User: The target is the META domain-containing protein from Xanthobacter autotrophicus: MPLTPVGEWLAETIGSGGVLDRIQTTLVLGADGAVSGSGGCNRYSGKAKLSGAALLFGPLSDNRMACAPAVMAQEQKFLLALERTRAWRIDPLRRKLTLVDLTGTELVRFSTR

The starting minibinder is: SRAAENALRLLSMFLEIANDDDADDSDREIATDFLRQAEADVRDRENFSADELRKIRKRVRRAERRVKHPRLRAAARRLRRKLRRLERRKQ

Folding the sequences together gives this model.
């Protein structure tokens, strides 16, 4: 049962939209701040800083492979959402992780894996 | 506004973390990175009123006066100056 964003997460919403069928967009956040996952097309990695409810992603790198345009667009939207993240919230009843910007606007919502 | 309240809450949290006697270099780096990015966040994402910007600026000024670490204080001062410019544009 997650009490922090450390763990493995599967995106179910990016911005106001869902995730494309048969595409898994994932986030793995280590206790040491290591970040990895799939944007749907490419794997990405980097570092994040976590302190209390604060969460800041540093630069993320990926392997720059080409996929269908819709998959690449969703991936870019997701990676941008990580870059805009300033805080996290967990819904303990539904076991959802939400990443939000400075103003509290939802950027991505995840379920547990 | 709700956006301004969220921004004040996050700013307060980062500054309290950084000013804690037990804070390490990682905590201070997080606060510094947040402060560096906050002006762009405020400018680009939400149209705050002059009164809201003044409240945010005063919170940052209070923190600037208490912050012990030079890099963090410099980041807070830079954010305060940028917020004052934004505030003036709304007046």
């Amino acid at each position: 049962m997650p009490l922090t964003p450390v763990g493995e997460w599967l995106a179910e919403t990016i911005g106001s939209g869902g995730v494309l069928d048969r595409i898994q967009t994932t986030l793995v956040l280590g206790a040491d701040g290591a970040v990895s996952g799939s944007g749907g097309c490419n794997r990405y990695s980097g570092k994040a800083k976590l302190s209390g409810a604060a969460l800041l992603f540093g630069p993320l790198s990926d392997n720059r492979m080409a996929c269908a345009p819709a998959v690449m667009a969703q991936e870019q939207k997701f990676l941008l959402a990580l870059e805009r993240t300033r805080a996290w919230r967990i819904d303990p009843l539904r076991r959802k992780l939400t990443l939000v910007d400075l103003t509290g606007t939802e950027l991505v919502r995840f379920s547990t894996r | 506004s709700r956006a301004a309240e969220n921004a004040l809450r996050l700013l307060s949290m980062f500054l309290e973390i950084a000013n804690d006697d037990d804070a390490d270099d990682s905590d201070r780096e997080i606060a510094t990175d947040f402060l560096r990015q906050a002006e762009a966040d405020v400018r680009d994402r939400e149209n705050f009123s002059a009164d809201e910007l003044r409240k945010i600026r005063k919170r940052v000024r209070r923190a600037e006066r208490r912050v012990k670490h030079p890099r963090l204080r410099a980041a807070a001062r830079r954010l305060r100056r940028k917020l004052r410019r934004l505030e003036r544009r709304k007046q």

How does it sit?

Advisor: All structures and outcomes here are computed predictions, unverified by experiment. Two binder helices lie across the target's strands and a neighbouring loop. On helix 1, A7 and L10 touch target L102, while M13 and F14 meet A54. On helix 2, F34 rests against target R86 and L102, E29 and D33 pair with K49, D41 with R86, and R45 with D101. Residues named from K49 upward are the target's, and edits apply to the incumbent, the best design so far.

User: Do A7→D and M13→W make the binder stick better?

Advisor: No, predicted binding is much worse, with no reliable pose. A charge beside target L102, or a bulky ring against A53 and A54, could be responsible.

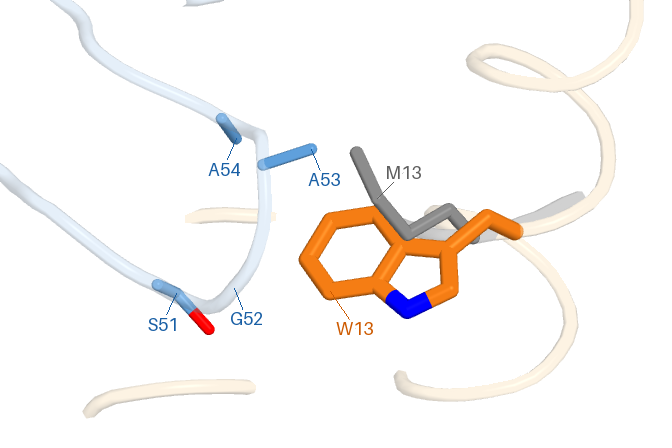
M13→W near target A53 and A54, with the old side chain gray, the new orange and target residues blue. In every panel, a dashed line is a polar contact in that particular model; the description keeps to bonds found in a majority of the models.

User: In which direction do E29→R and R45→E push binding?

Advisor: Downward in the model, and the placement becomes uncertain. Both reverse a salt-bridging charge, so repulsion from target K49 or D101 is plausible.

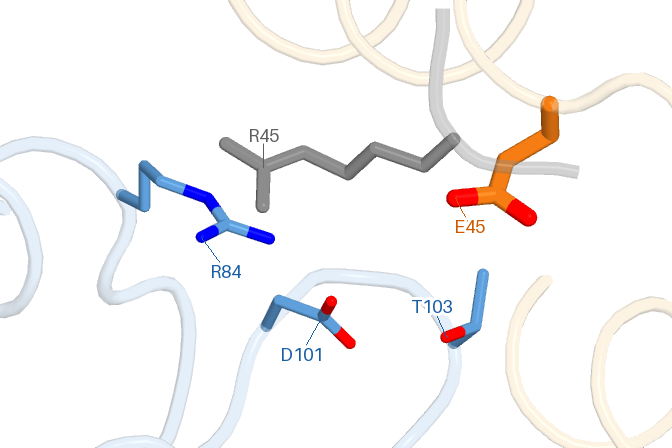
R45→E, laid onto the earlier design's pose, near target R84 and D101.

User: How does F14→Y affect recognition?

Advisor: Predicted recognition improves greatly. The ring keeps target A54, reaches L56, and now hydrogen-bonds to the backbone of L55 and R86. The added hydroxyl probably anchors helix 1, whose N6 and A7 also gain bonds to L102's backbone. This variant becomes the incumbent.

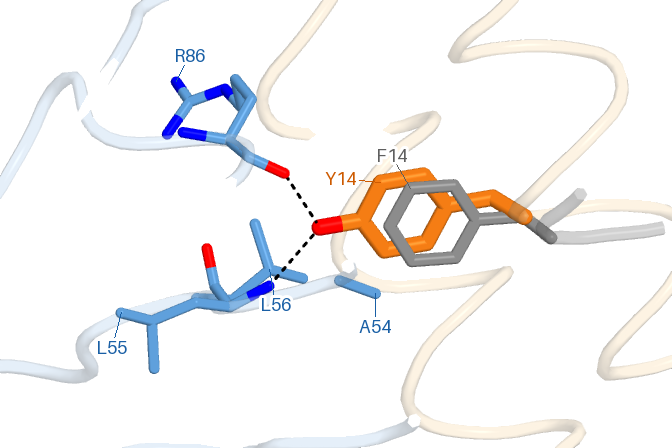
F14→Y among target A54, L55, L56 and R86.

User: If we make L10→E and F48→Y, do we lose affinity?

Advisor: Yes, expected affinity falls sharply, and no convincing pose emerges. L10 lies against target A87 and L102, a greasy spot likely to disfavor charge, though the hydroxyl added to loop residue F48, beside T103, may also matter.

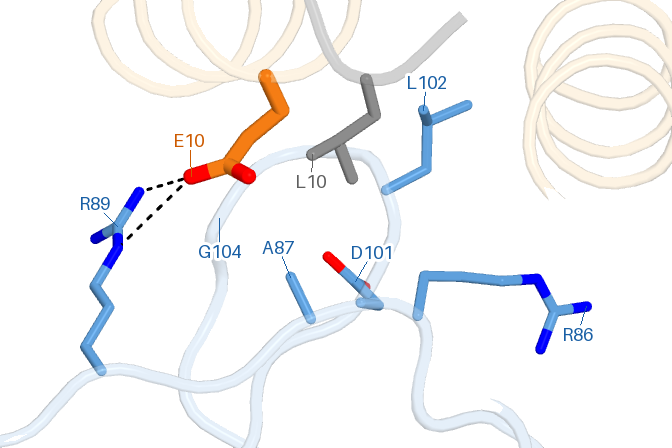
L10→E near target A87 and L102.

User: Do L8→I and I30→M strengthen binding?

Advisor: Yes, predicted binding improves. Position 8 has no lasting target contact either way. I30 touches target K49 and L56, whereas the longer, flexible methionine spreads across K49, L50, S51 and A54. That makes it the likelier contributor, and both edits carry forward.

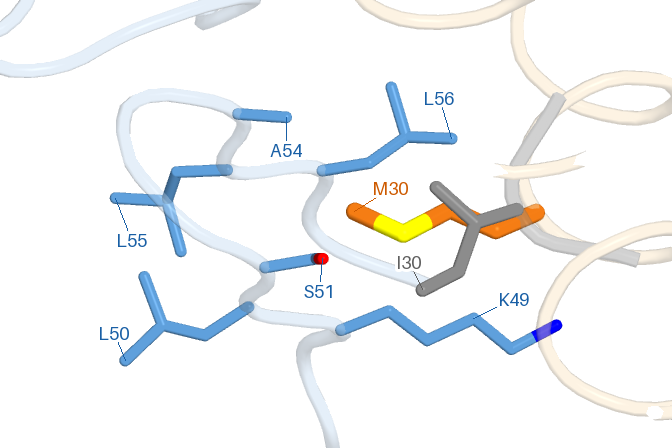
I30→M along target K49, L50, S51 and A54.

User: Which way do A3→R and Q37→R move binding?

Advisor: Upward, by prediction. Position 3 touches target T103 as before. Q37 only leans on R86, but arginine adds L56 and hydrogen-bonds to the backbone of F57 and E83, perhaps outweighing repulsion from R86. The credit cannot be divided, and both edits join the incumbent.

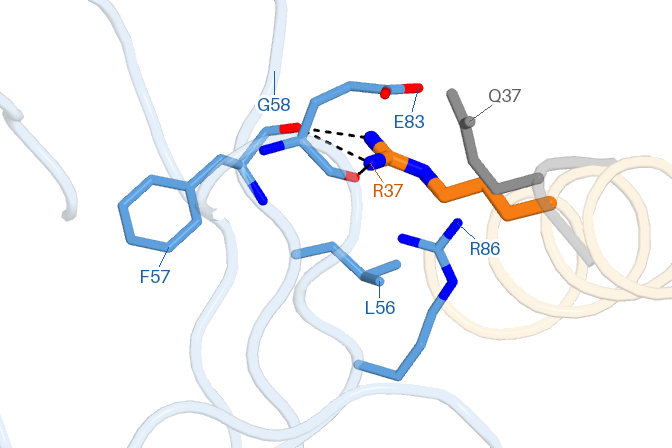
Q37→R near target L56, F57, E83 and R86.

User: What do A7→S and F48→Q do to recognition?

Advisor: Modelled recognition suffers badly. Serine still touches target L102 but loses the backbone hydrogen bond, while glutamine gives up F48's hold on L102 and only grazes T103. This loop seems to prefer nonpolar neighbours.

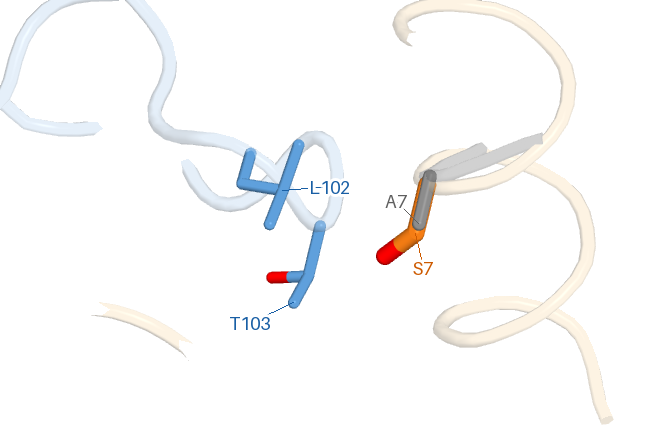
A7→S beside target L102 and T103.

User: Do N6→D and Y14→H cost affinity?

Advisor: Yes, computed affinity falls. Aspartate, lacking asparagine's donor group, loses the bond to target L102's backbone. The shorter histidine keeps A54 but loses L56 and tyrosine's backbone bonds. Either loss could matter.

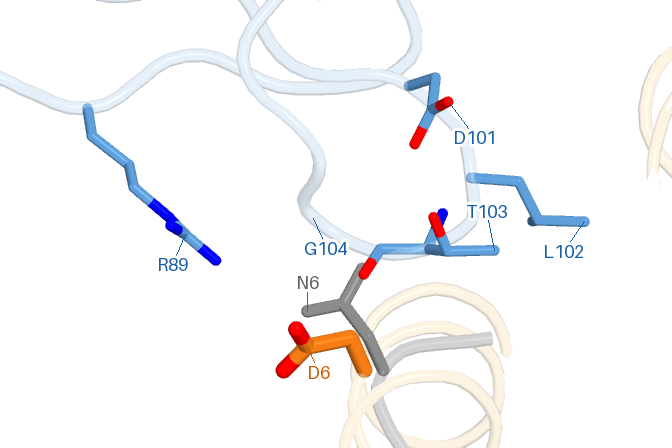
N6→D near target L102, T103 and G104.

User: Does Y14→H with D33→H make it stick better?

Advisor: No, predicted binding is much worse. H14 again touches only target A54, while H33 loses the K49 salt bridge and scarcely reaches L56. Both histidine-14 variants do worse, consistent with tyrosine's reach mattering.

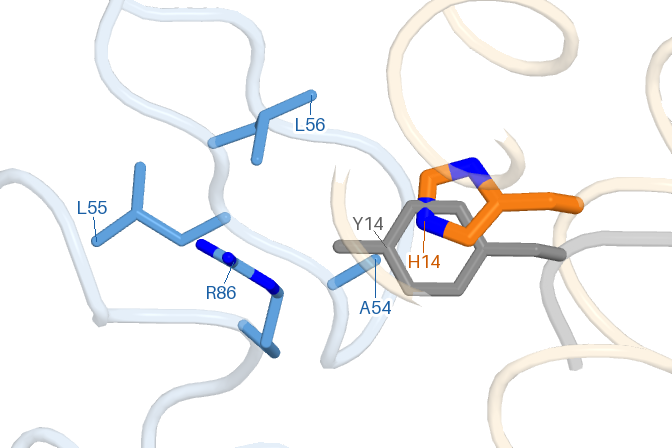
Y14→H near target A54, L55, L56 and R86.

User: Where do F34→M and R45→D take binding?

Advisor: Steeply downward in the model. Methionine keeps target R86 but trades L102 for L56, and Y14 loses its bond to L55. D45 gives up R84 and the D101 salt bridge. Losing the ring or placing an acid near D101 could explain it.

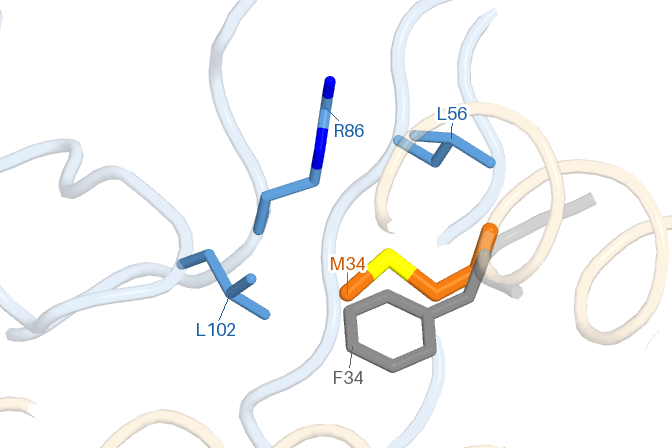
F34→M among target L56, R86 and L102.

User: How does recognition respond to R3→E and Y14→R?

Advisor: It is predicted to suffer greatly. E3 still touches target T103. R14 keeps A54 but bonds to S51 instead of the L55 and R86 backbone, suggesting that a hydrogen bond's location matters.

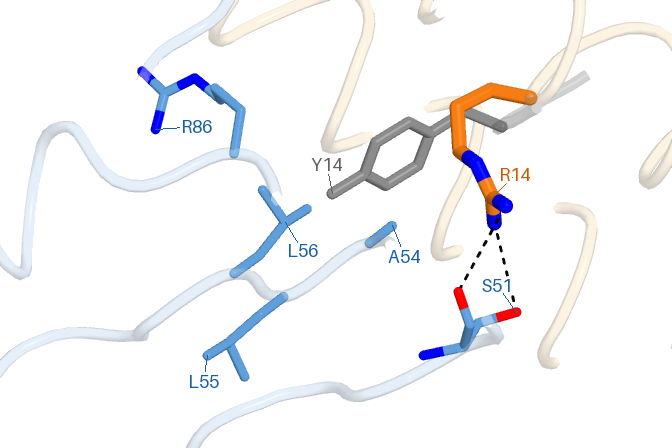
Y14→R near target S51, A54, L55 and R86.

User: With F34→V and E46→R, do we lose affinity?

Advisor: Yes, expected affinity drops. The small valine touches target L56 rather than spanning R86 and L102, and in the binder's loop R46 leaves T103. As with methionine at 34, the L102 contact disappears, which may be the shared problem.

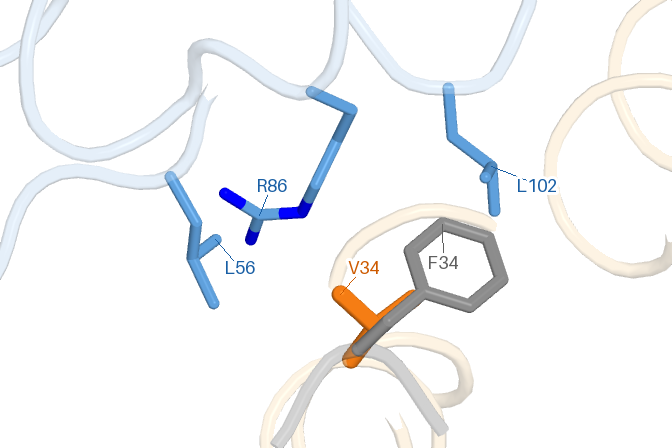
F34→V among target L56, R86 and L102.

User: Does E46→T alone improve binding?

Advisor: No, predicted binding stays roughly where it is. Threonine keeps target T103 and removes a negative charge near D101, so that repulsion apparently costs little. The incumbent stays.

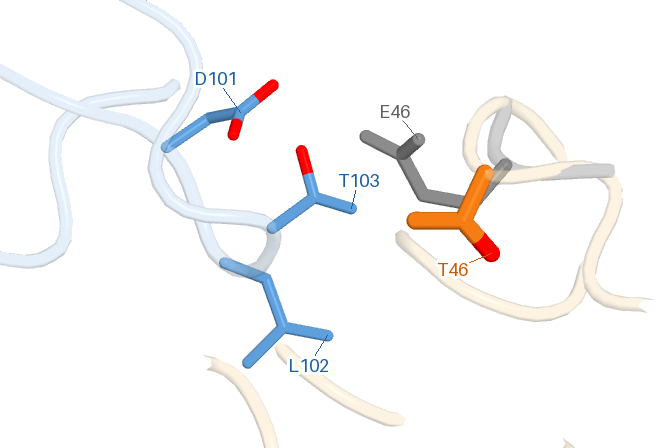
E46→T near target D101 and T103.

User: In which direction do A7→G and I17→V push binding?

Advisor: Far downward, by prediction. Glycine keeps the backbone bond to target L102 but has no methyl to rest against it, and may loosen helix 1. V17 still touches S51, so position 7 is the stronger suspect.

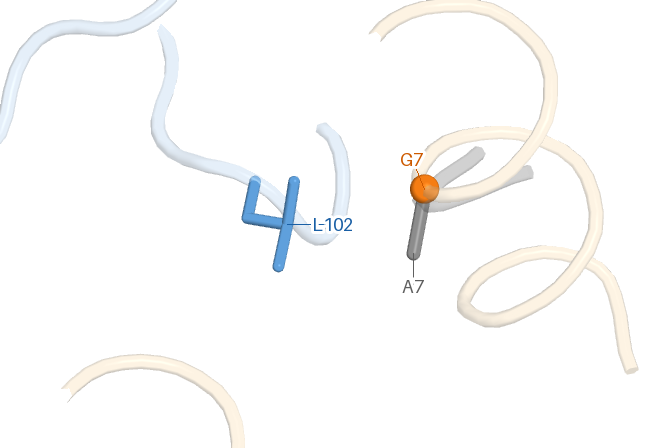
A7→G beside target L102.

User: What is the effect of D33→N and F48→E on recognition?

Advisor: Computed recognition suffers severely, leaving no trustworthy pose. Asparagine removes the charge paired with target K49, and glutamate puts an acid where a ring covers L102 and T103. Either may be costly.

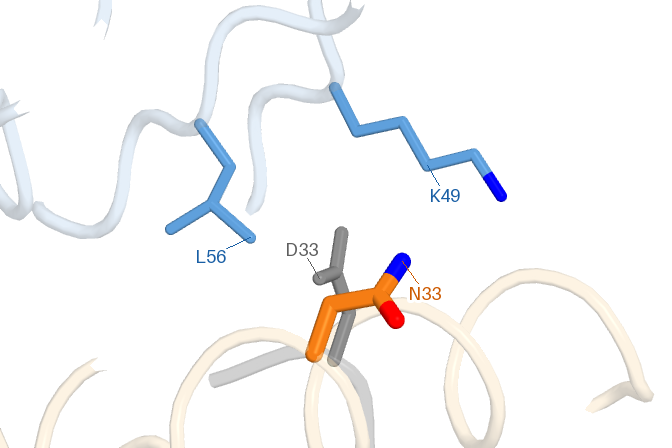
D33→N near target K49 and L56.

User: If we make D33→W, does affinity fall?

Advisor: Yes, predicted affinity falls sharply. Tryptophan keeps target L56 and adds G58 and P59, but forfeits the K49 salt bridge. As a lone edit, it suggests that extra surface cannot replace the small acid here.

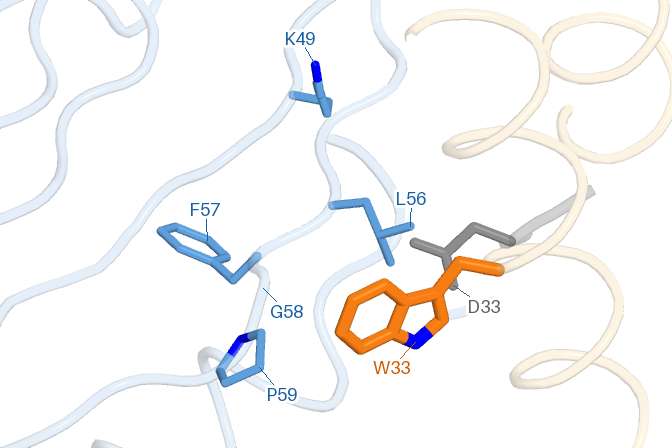
D33→W near target K49, L56, G58 and P59.

User: Do E29→R and E46→Q make it stick better?

Advisor: No, modelled binding is about unchanged, and the incumbent stays. E29 now only brushes target K49, which may explain why arginine is tolerated. Q46 hydrogen-bonds to D101 as R45 loses its bridge there, possibly an even trade. This hints that R45→E drives the earlier setback, though on a different background.

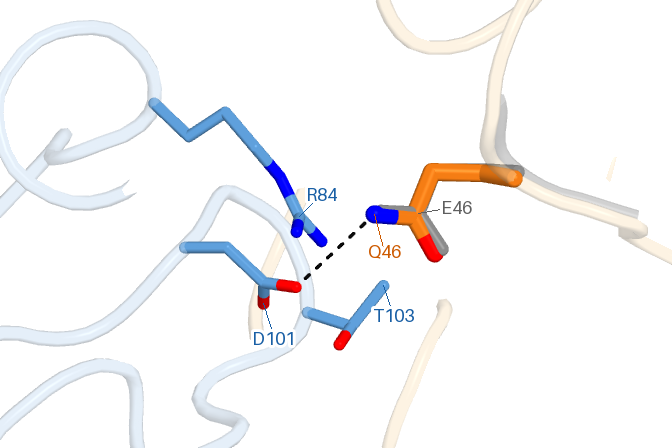
E46→Q near target D101 and T103.

User: Which way do R3→K and V42→Q move binding?

Advisor: Downward in the model. Lysine keeps target T103, and glutamine loses only valine's marginal touch on L102. These contacts explain little, although D41 also loses its salt bridge to R86.

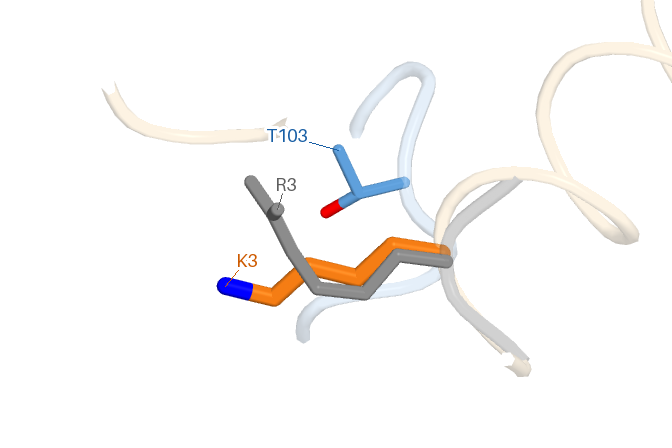
R3→K beside target T103.

User: Which design comes out best, and what does this target want?

Advisor: The best carries A3→R, L8→I, F14→Y, I30→M and Q37→R, and is predicted to bind far better than the start: SRRAENAIRLLSMYLEIANDDDADDSDREMATDFLRRAEADVRDRENFSADELRKIRKRVRRAERRVKHPRLRAAARRLRRKLRRLERRKQ

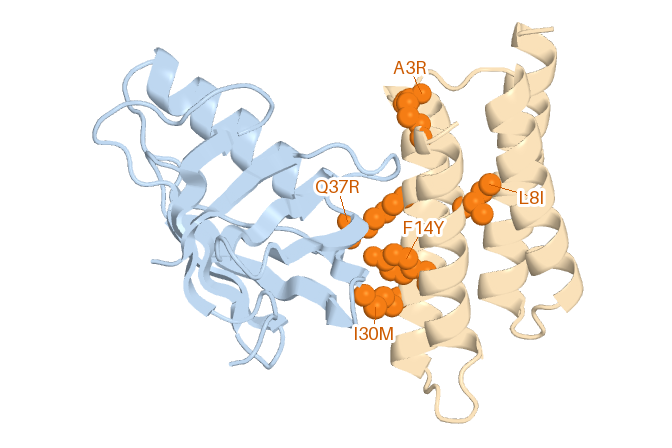
The final complex, with the target pale blue, the binder pale orange and changed side chains as orange spheres.

The clearest preferences in the predictions, each from a lone edit, are tyrosine at 14, reaching the backbone of target L55 and R86, and aspartate over tryptophan at 33, facing K49.

Paired edits give weaker evidence. They favor nonpolar cover for target L102 from A7, L10, F34 and F48, with N6 bonding to its backbone. They also favor flexible methionine at 30 along the K49 strand, arginine at 37 reaching the backbone of F57 and E83, and arginine rather than an acid at 45, near D101. Positions 29 and 46 look tolerant.

The predictions argue against polar or smaller replacements in the nonpolar patch around target L102, histidine or arginine at 14, and giving up the charge at 33.